# Mutating a minibinder against Arabidopsis dirigent protein 1

The target was dirigent protein 1 from Arabidopsis thaliana.

Target sequence: YSTTTPYQGYKPEKFTHLHFYFHDVISGDKPTAVKVAEARPTTTLNVKFGVIMIADDPLTEGPDPSSKEVGRAQGMYASTAMKDIVFTMVFNYVFTAGEFNGSTIAVYGRNDIFSKVRELPIIGGTGAFRFARGYALPKTYKIVGLDAVVEYNVFIWH

Starting binder: MSEEDKKLLKEAEKLKKEAKKYSKENDDHGSRYNILEKIVKYWKEDGDESLADILNFYKAIFL

The two are predicted to dock like this:
């Protein structure tokens, strides 16, 4: 069932800085995120608490949606605060271009979207990012209605 | 502080009054008011994001 051997060495750890733009589109006829659950609509409570979204959001080099796509953010986010808008983020960021094509990073974090400082931990990854650790700093670049463009700076030790 | 910023802060205060009224009529846990307080506080501290854009986002979510 298992084999255990003494660990006998490390490759030098790499540090990678990724910069890209995350595009969450809820409106229109081609949304990238869709609501799959919500709290009962007959209440007058905070209508966002209890909403669960599934997302497949493009990651691009520049803030324009027509910029070169470098990956996809695939996962879910849920509104998990009663007194604020805070999303629990559960995503795989899948890279589709460049030296990290086919590799992923995993995020399970708390995104307080009206906070000045937002930080999401990198809890792992695949491919080049196996055993990755680090953090992401999302920063809202542009909002139109409920659609958002979010600038990401991601810092990875792997 | 610009005249546009002063106008937007007055709008934010109007929205806060409406949020308090909403909380009296609805069990929203004070969420609208709390979010508006946070919006103004963090805009004053950073100022990178347009207050107009953030307030429009608030309106799109709740109104």
């Amino acid at each position: 069932y298992s084999t255990t051997t003494p660990y006998q060495g490390y490759k030098p750890e790499k540090f990678t800085h990724l910069h890209f733009y995350f595009h969450d589109v809820i409106s229109g006829d081609k949304p990238t995120a869709v609501k799959v659950a919500e709290a009962r609509p007959t209440t007058t409570l905070n209508v966002k608490f209890g909403v669960i979204m599934i997302a497949d959001d493009p990651l691009t080099e520049g803030p324009d949606p027509s910029s070169k796509e470098v990956g996809r953010a695939q996962g879910m986010y849920a509104s998990t605060a009663m007194k604020d808008i805070v999303f629990t983020m559960v995503f795989n960021y899948v890279f589709t271009a460049g030296e990290f094509n086919g590799s992923t990073i995993a995020v399970y974090g708390r995104n307080d979207i009206f906070s000045k400082v937002r930080e999401l931990p990198i809890i792992g990854g695949t491919g080049a990012f196996r055993f990755a650790r680090g953090y992401a700093l999302p920063k809202t670049y542009k909002i139109v209605g409920l659609d958002a463009v979010v600038e990401y700076n991601v810092f990875i030790w792997h | 502080m610009s005249e546009e910023d002063k106008k937007l802060l007055k709008e934010a205060e109007k929205l806060k009054k409406e949020a308090k009224k909403y909380s009296k009529e609805n069990d929203d846990h004070g969420s609208r008011y709390n979010i508006l307080e946070k919006i103004v506080k963090y805009w004053k501290e950073d100022g990178d994001e347009s207050l107009a854009d953030i307030l429009n986002f608030y309106k799109a979510i709740f109104l």

Every structure and effect described here came from computational prediction, and none was measured.

## Tyr42Ile

Tyr42, on the binder's second helix, lay against target Phe114, Ser115 and Lys116. Isoleucine gave essentially no change in predicted binding and was not kept. It still reached Phe114 and Ser115, suggesting that the ring and its contact with Lys116 were dispensable.

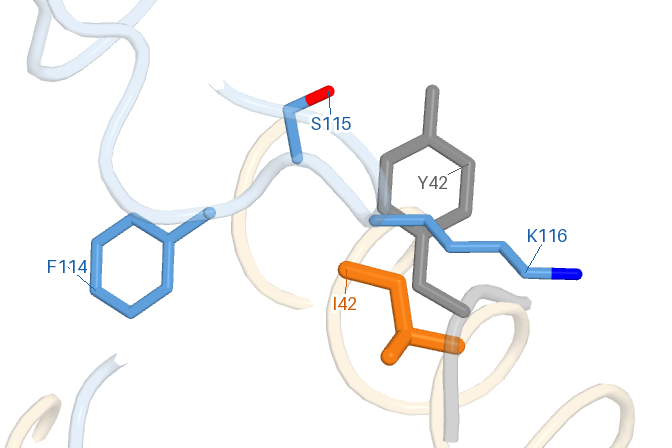
Tyr42Ile, with the old side chain gray, the new one orange, and target Phe114, Ser115 and Lys116 blue. Only one of the repeated predictions is pictured each time, with dashes for its possible hydrogen bonds; the text goes by what most predictions agree on, which may be fewer bonds.

## Asn26Leu/Lys38Trp/Phe57Ile

Binder loop residue Asn26 had no steady partner, Lys38 on helix 2 formed salt bridges with target Asp84 and Asp112, and Phe57 on helix 3 sat among target Ile113, Phe114, Ile143 and Leu146. The variant was expected to weaken the complex and was dropped. It could not be placed reliably; losing either the charge pairing or the ring could have been responsible.

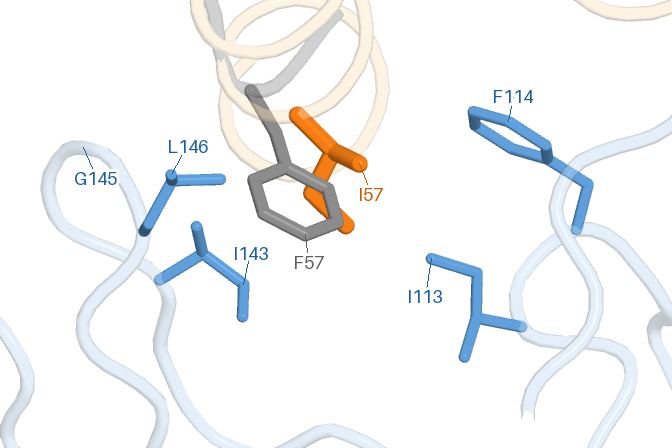
Phe57Ile with target Ile113, Phe114, Ile143 and Leu146.

## Asn34Val

Asn34, on binder helix 2, hydrogen-bonded to the backbone of target Lys83. Modelled binding with valine was on par with the starting design, which stayed in place. Valine only grazed Lys83, so that bond seemed to matter little here, although new contacts with target Thr44 and Asn46 may have compensated.

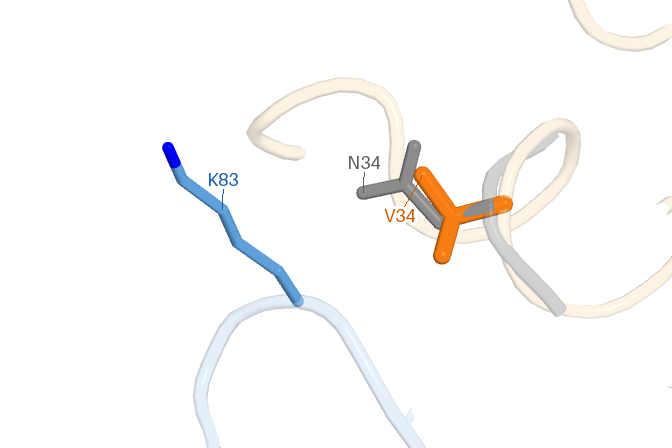
Asn34Val beside target Lys83.

## Tyr22Asn/Tyr42Thr/Phe62Ser

Tyr22, on binder helix 1, brushed target Thr44 and Leu45, Tyr42 covered target Phe114 through Lys116, and Phe62 on helix 3 met target Ile85. Predicted affinity moved downward, and the variant was set aside. No dependable pose emerged, but trading three aromatics for small polar residues plausibly removed useful packing.

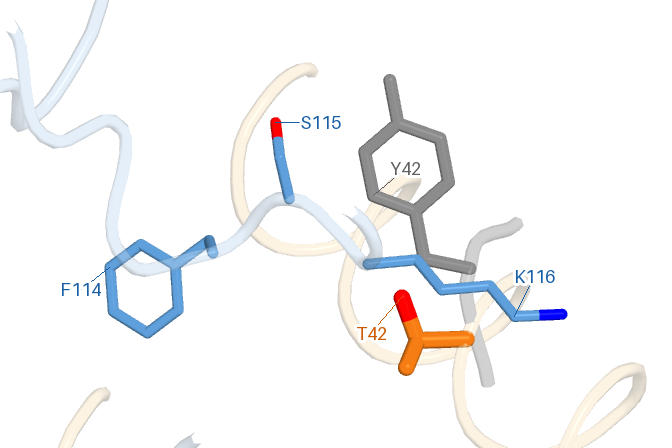
Tyr42Thr with target Phe114, Ser115 and Lys116.

## Phe57Lys

Binder Phe57 occupied the hydrophobic patch formed by target Ile113, Phe114, Ile143 and Leu146. Lysine appeared severely detrimental to predicted binding and was rejected. The binder's placement became uncertain, probably because a charged amine is costly to bury against such a nonpolar surface.

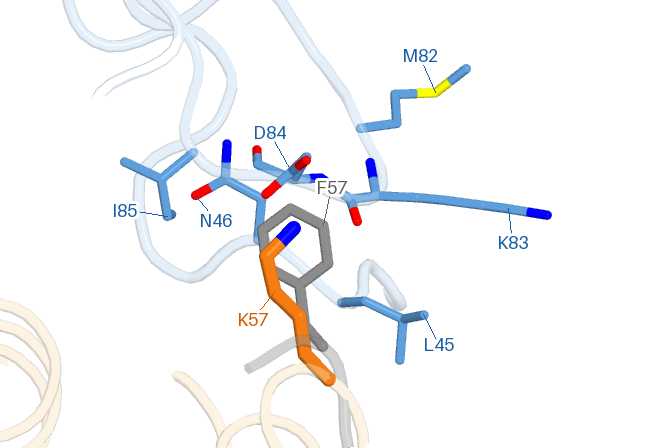
Phe57Lys, with the old binder superposed on the variant's pose, near target Leu45, Asn46 and Met82 through Ile85.

## Asp27Val/Ile35Asp/Asp48Trp

In the binder's loops, Asp27 skimmed target Thr44 and Leu45, and Asp48 paired with target Lys139. Ile35, on helix 2, touched target Asp84, Ile85 and Phe114. The prediction was a worse binder, so the starting design stood. Without a trustworthy pose the cause remained open, though a carboxylate at position 35 might have repelled Asp84.

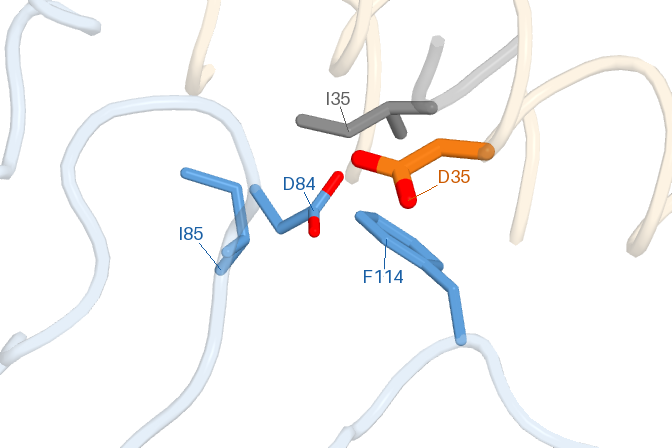
Ile35Asp with target Asp84, Ile85 and Phe114.

## Glu49Leu

Glu49, in the loop before binder helix 3, made only glancing contact with target Thr140. Leucine was expected to strengthen the complex greatly, and this became the best design so far. Leu49 settled against target Thr140 and Ile143, while binder Phe57 gained target Ile85 and binder Ile61 gained target Leu146. The leucine likely extended the hydrophobic interface onto a strand that glutamate had suited poorly.

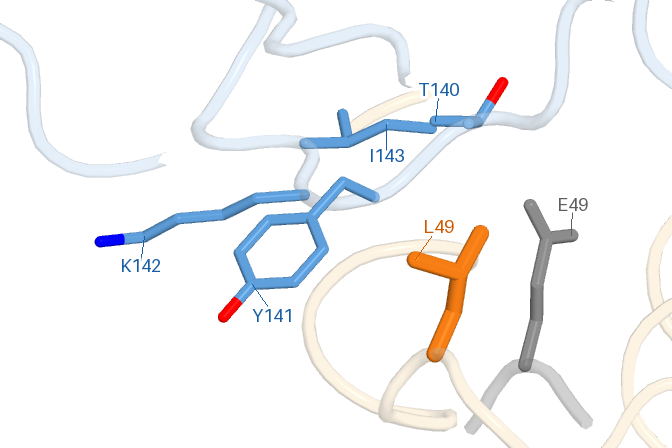
Glu49Leu along target Thr140 through Ile143.

## Asp48Lys

Binder Asp48 still formed its salt bridge with target Lys139. After the charge reversal, computed binding was about level with the best design so far, and aspartate was retained. The lysine put a positive charge near Lys139 without evident cost, suggesting that the bridge contributed little.

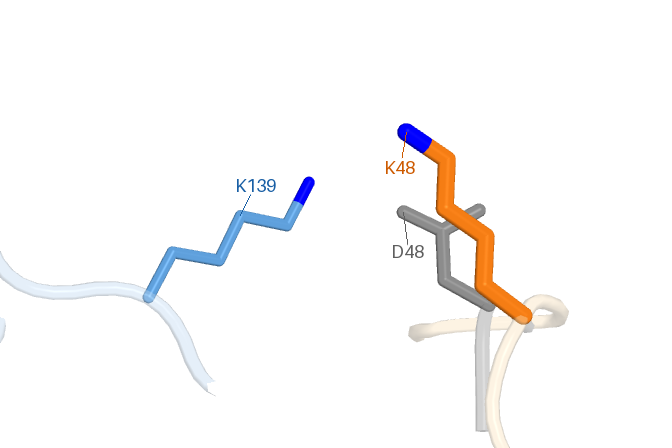
Asp48Lys beside target Lys139.

## Tyr42Ile/Leu49Thr/Phe62Thr

Binder Tyr42 rested on target Phe114 and Ser115, Leu49 on target Thr140 and Ile143, and Phe62 now on target Val47. Predicted affinity fell sharply, and the variant was discarded. Ile42 kept tyrosine's partners and Thr62 shifted to target Asn46, but Thr49 held no steady contact. Since Tyr42Ile alone had been tolerated earlier, the threonines were the likelier cause.

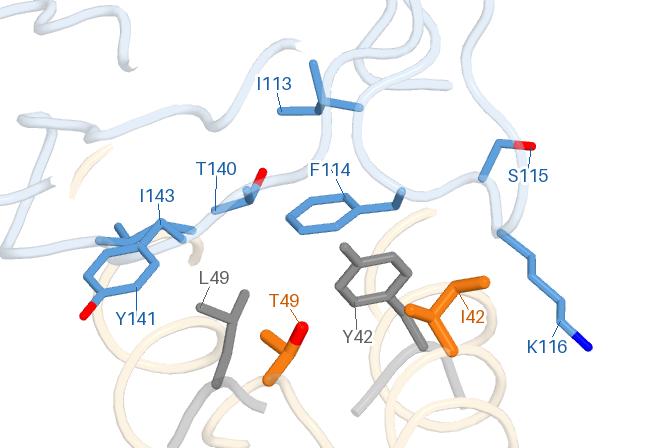
Tyr42Ile/Leu49Thr with target Ile113 through Lys116, Thr140 and Ile143.

## Ile35Ala/Lys38Arg/Leu49Ile

Binder Ile35 touched target Asp84 and Ile85, Lys38 bridged target Asp84 and Asp112, and Leu49 spanned target Thr140 and Ile143. The combination appeared detrimental to modelled binding and was not carried forward. Arg38 kept both salt bridges and added a hydrogen bond to the target's Phe114 backbone, but Ala35 lost Asp84 and Ile49 lost Ile143. Thinner packing may have accounted for the decline.

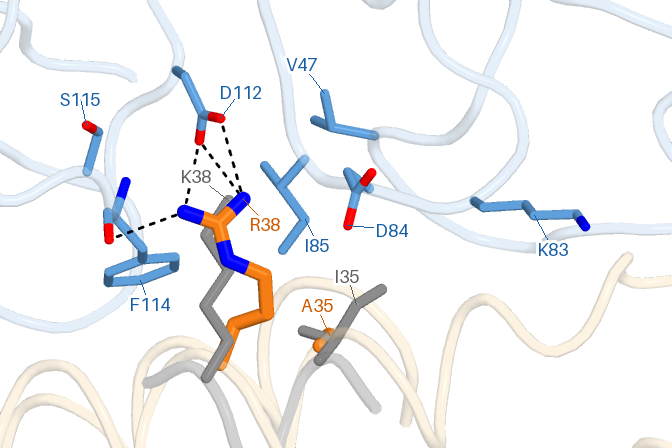
Lys38Arg/Ile35Ala with target Asp84, Ile85, Asp112 and Phe114.

## Asp46Glu/Ala60Ser/Ile61Tyr

Asp46, on binder helix 2, scarcely reached target Lys139. On helix 3, Ala60 touched target Leu146, and Ile61 touched target Lys48 and Leu146. The result was a better predicted binder, and all three mutations were kept.

Glu46 stayed peripheral, and Ser60 added target Gly145. Tyr61 lay against target Val47, Lys48, Ile85 and Leu146 and hydrogen-bonded to the Val47 backbone. The ring's wider coverage was an attractive explanation, but no variant isolated it.

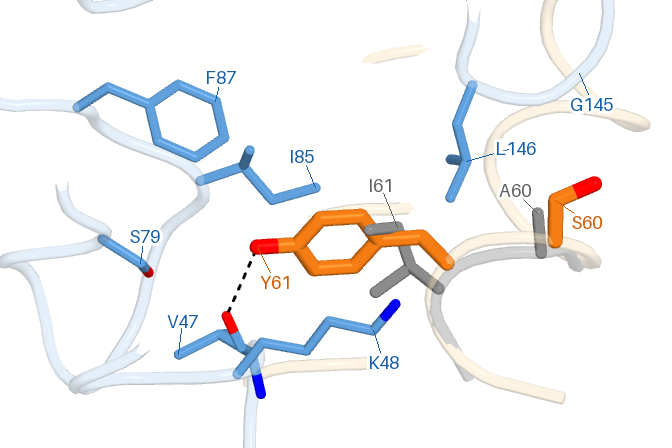
Ile61Tyr/Ala60Ser with target Val47, Lys48, Ile85, Gly145 and Leu146.

## Ser31Met/Lys38Arg/Ile54Leu

On binder helix 2, Ser31 touched target Lys83, and Lys38 paired with target Asp84 and Asp112 beside Phe114. Ile54, on helix 3, had no consistent partner by then. The mutations were expected to strengthen the complex slightly and joined the best design so far.

Met31 stretched across target Lys83, Asp84 and Ile85, Arg38 again supplemented its salt bridges with a bond to the Phe114 backbone, and Leu54 made only faint contact. Binder Asn34 gained hydrogen bonds to target Lys83 and Asp84, while Tyr61 let go of target Val47. That trade may explain why the shared gain was small.

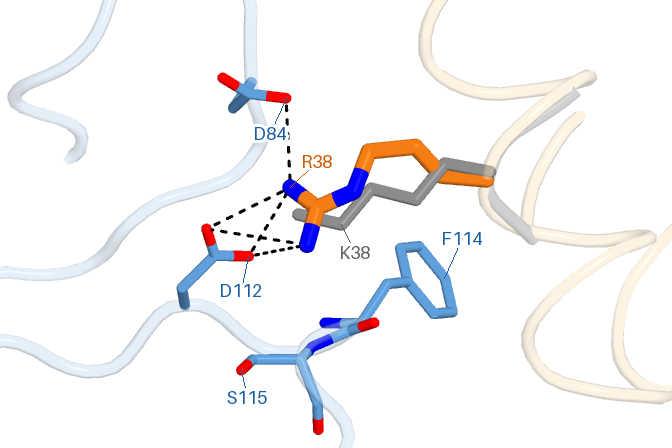
Lys38Arg with target Asp84, Asp112, Phe114 and Ser115.

## Glu46Gly/Ala52Asp/Tyr61Met

Binder Glu46 grazed target Lys116 and Lys139, Ala52 on helix 3 had no steady contact, and Tyr61 engaged target Lys48, Ile85 and Leu146. Predicted binding was worse than for the best design so far, which was retained. Gly46 and Asp52 found no stable partners, and Met61 exchanged target Lys48 for Val47. Losing the ring may have hurt, as may placing glycine and aspartate, both poor helix formers, in helices.

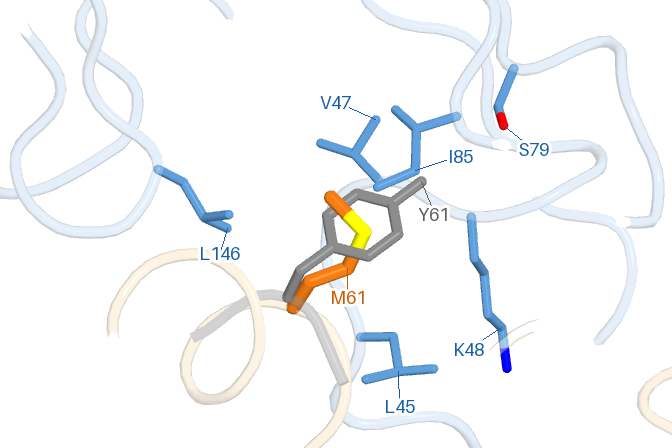
Tyr61Met with target Val47, Lys48, Ile85 and Leu146.

## Asn34Tyr

Binder Asn34 now hydrogen-bonded to target Asp84 and the Lys83 backbone. With tyrosine, computed affinity moved downward, so asparagine stayed. Tyr34 bonded to Asp84 and leaned against it, but the backbone bond disappeared, and binder His29 lost target Met82. Because valine had given up that bond harmlessly in the starting design, the ring's bulk may have been the greater problem.

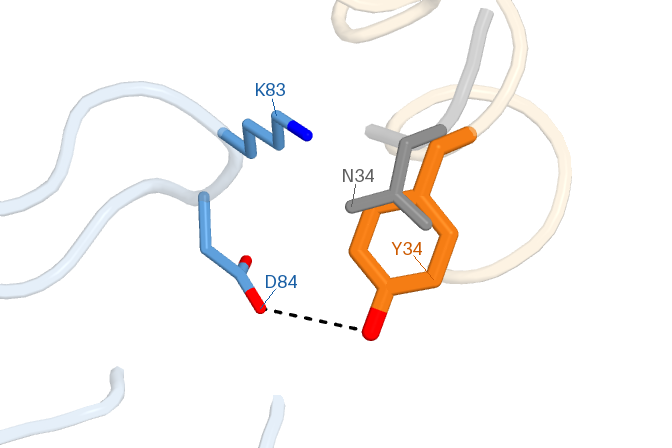
Asn34Tyr with target Lys83 and Asp84.

## His29Tyr/Met31Ile/Asn34Trp

Binder loop residue His29 lay on target Met82 and Lys83, Met31 covered target Lys83 through Ile85, and Asn34 bonded to target Lys83 and Asp84. The variant appeared detrimental to predicted binding and was dropped. Tyr29 merely brushed target Asn46, Ile31 reached only Lys83, and Trp34 kept only the Asp84 bond. Together they probably loosened the hold on this target loop.

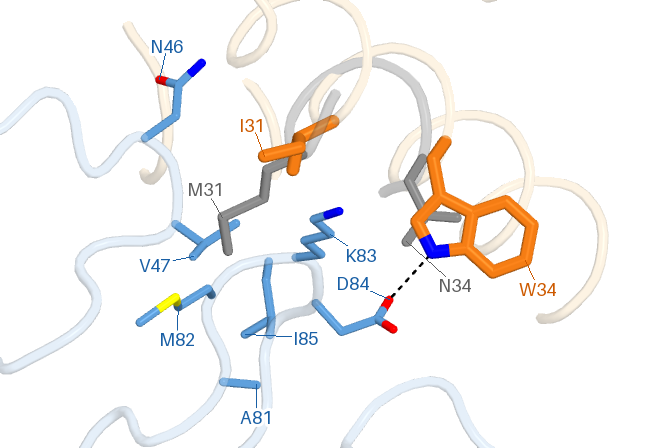
Met31Ile/Asn34Trp with target Asn46 and Met82 through Ile85.

## What the predictions favored

The best design overall carried Ser31Met/Lys38Arg/Asp46Glu/Glu49Leu/Ile54Leu/Ala60Ser/Ile61Tyr. Its interface was modelled with confidence, and its predicted binding was far better than that of the start.

Final binder: MSEEDKKLLKEAEKLKKEAKKYSKENDDHGMRYNILERIVKYWKEEGDLSLADLLNFYKSYFL

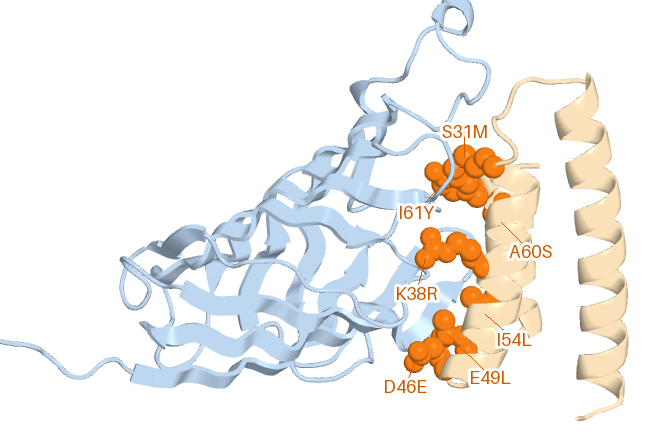
The final complex, with the target pale blue, the binder pale orange, and side chains that differ from the start as orange spheres.

Above all, the predictions favored hydrophobic coverage of target Ile113, Phe114, Ile143 and Leu146. The clearest evidence was for phenylalanine at binder position 57 and leucine at 49, each supported by a large effect from a single mutation. Binder Ile35, Tyr61 and Phe62 continued that surface onto target Ile85, although these positions changed only in combinations.

Along helix 2, the favored designs had a positive residue at 38 facing target Asp84 and Asp112, with arginine also reaching the Phe114 backbone. The target's Met82 to Ile85 stretch was best served by binder His29, a long, flexible Met31 and a compact residue at 34. Binder positions 42 and 48 were more forgiving, accepting isoleucine and lysine respectively.

The predictions argued against charge at 49 or 57 and against a bulky aromatic at 34. More tentatively, since these mutations came in groups, they disfavored beta-branched residues at 49, alanine or aspartate at 35, losing the positive charge at 38, and giving up the rings at 61 and 62.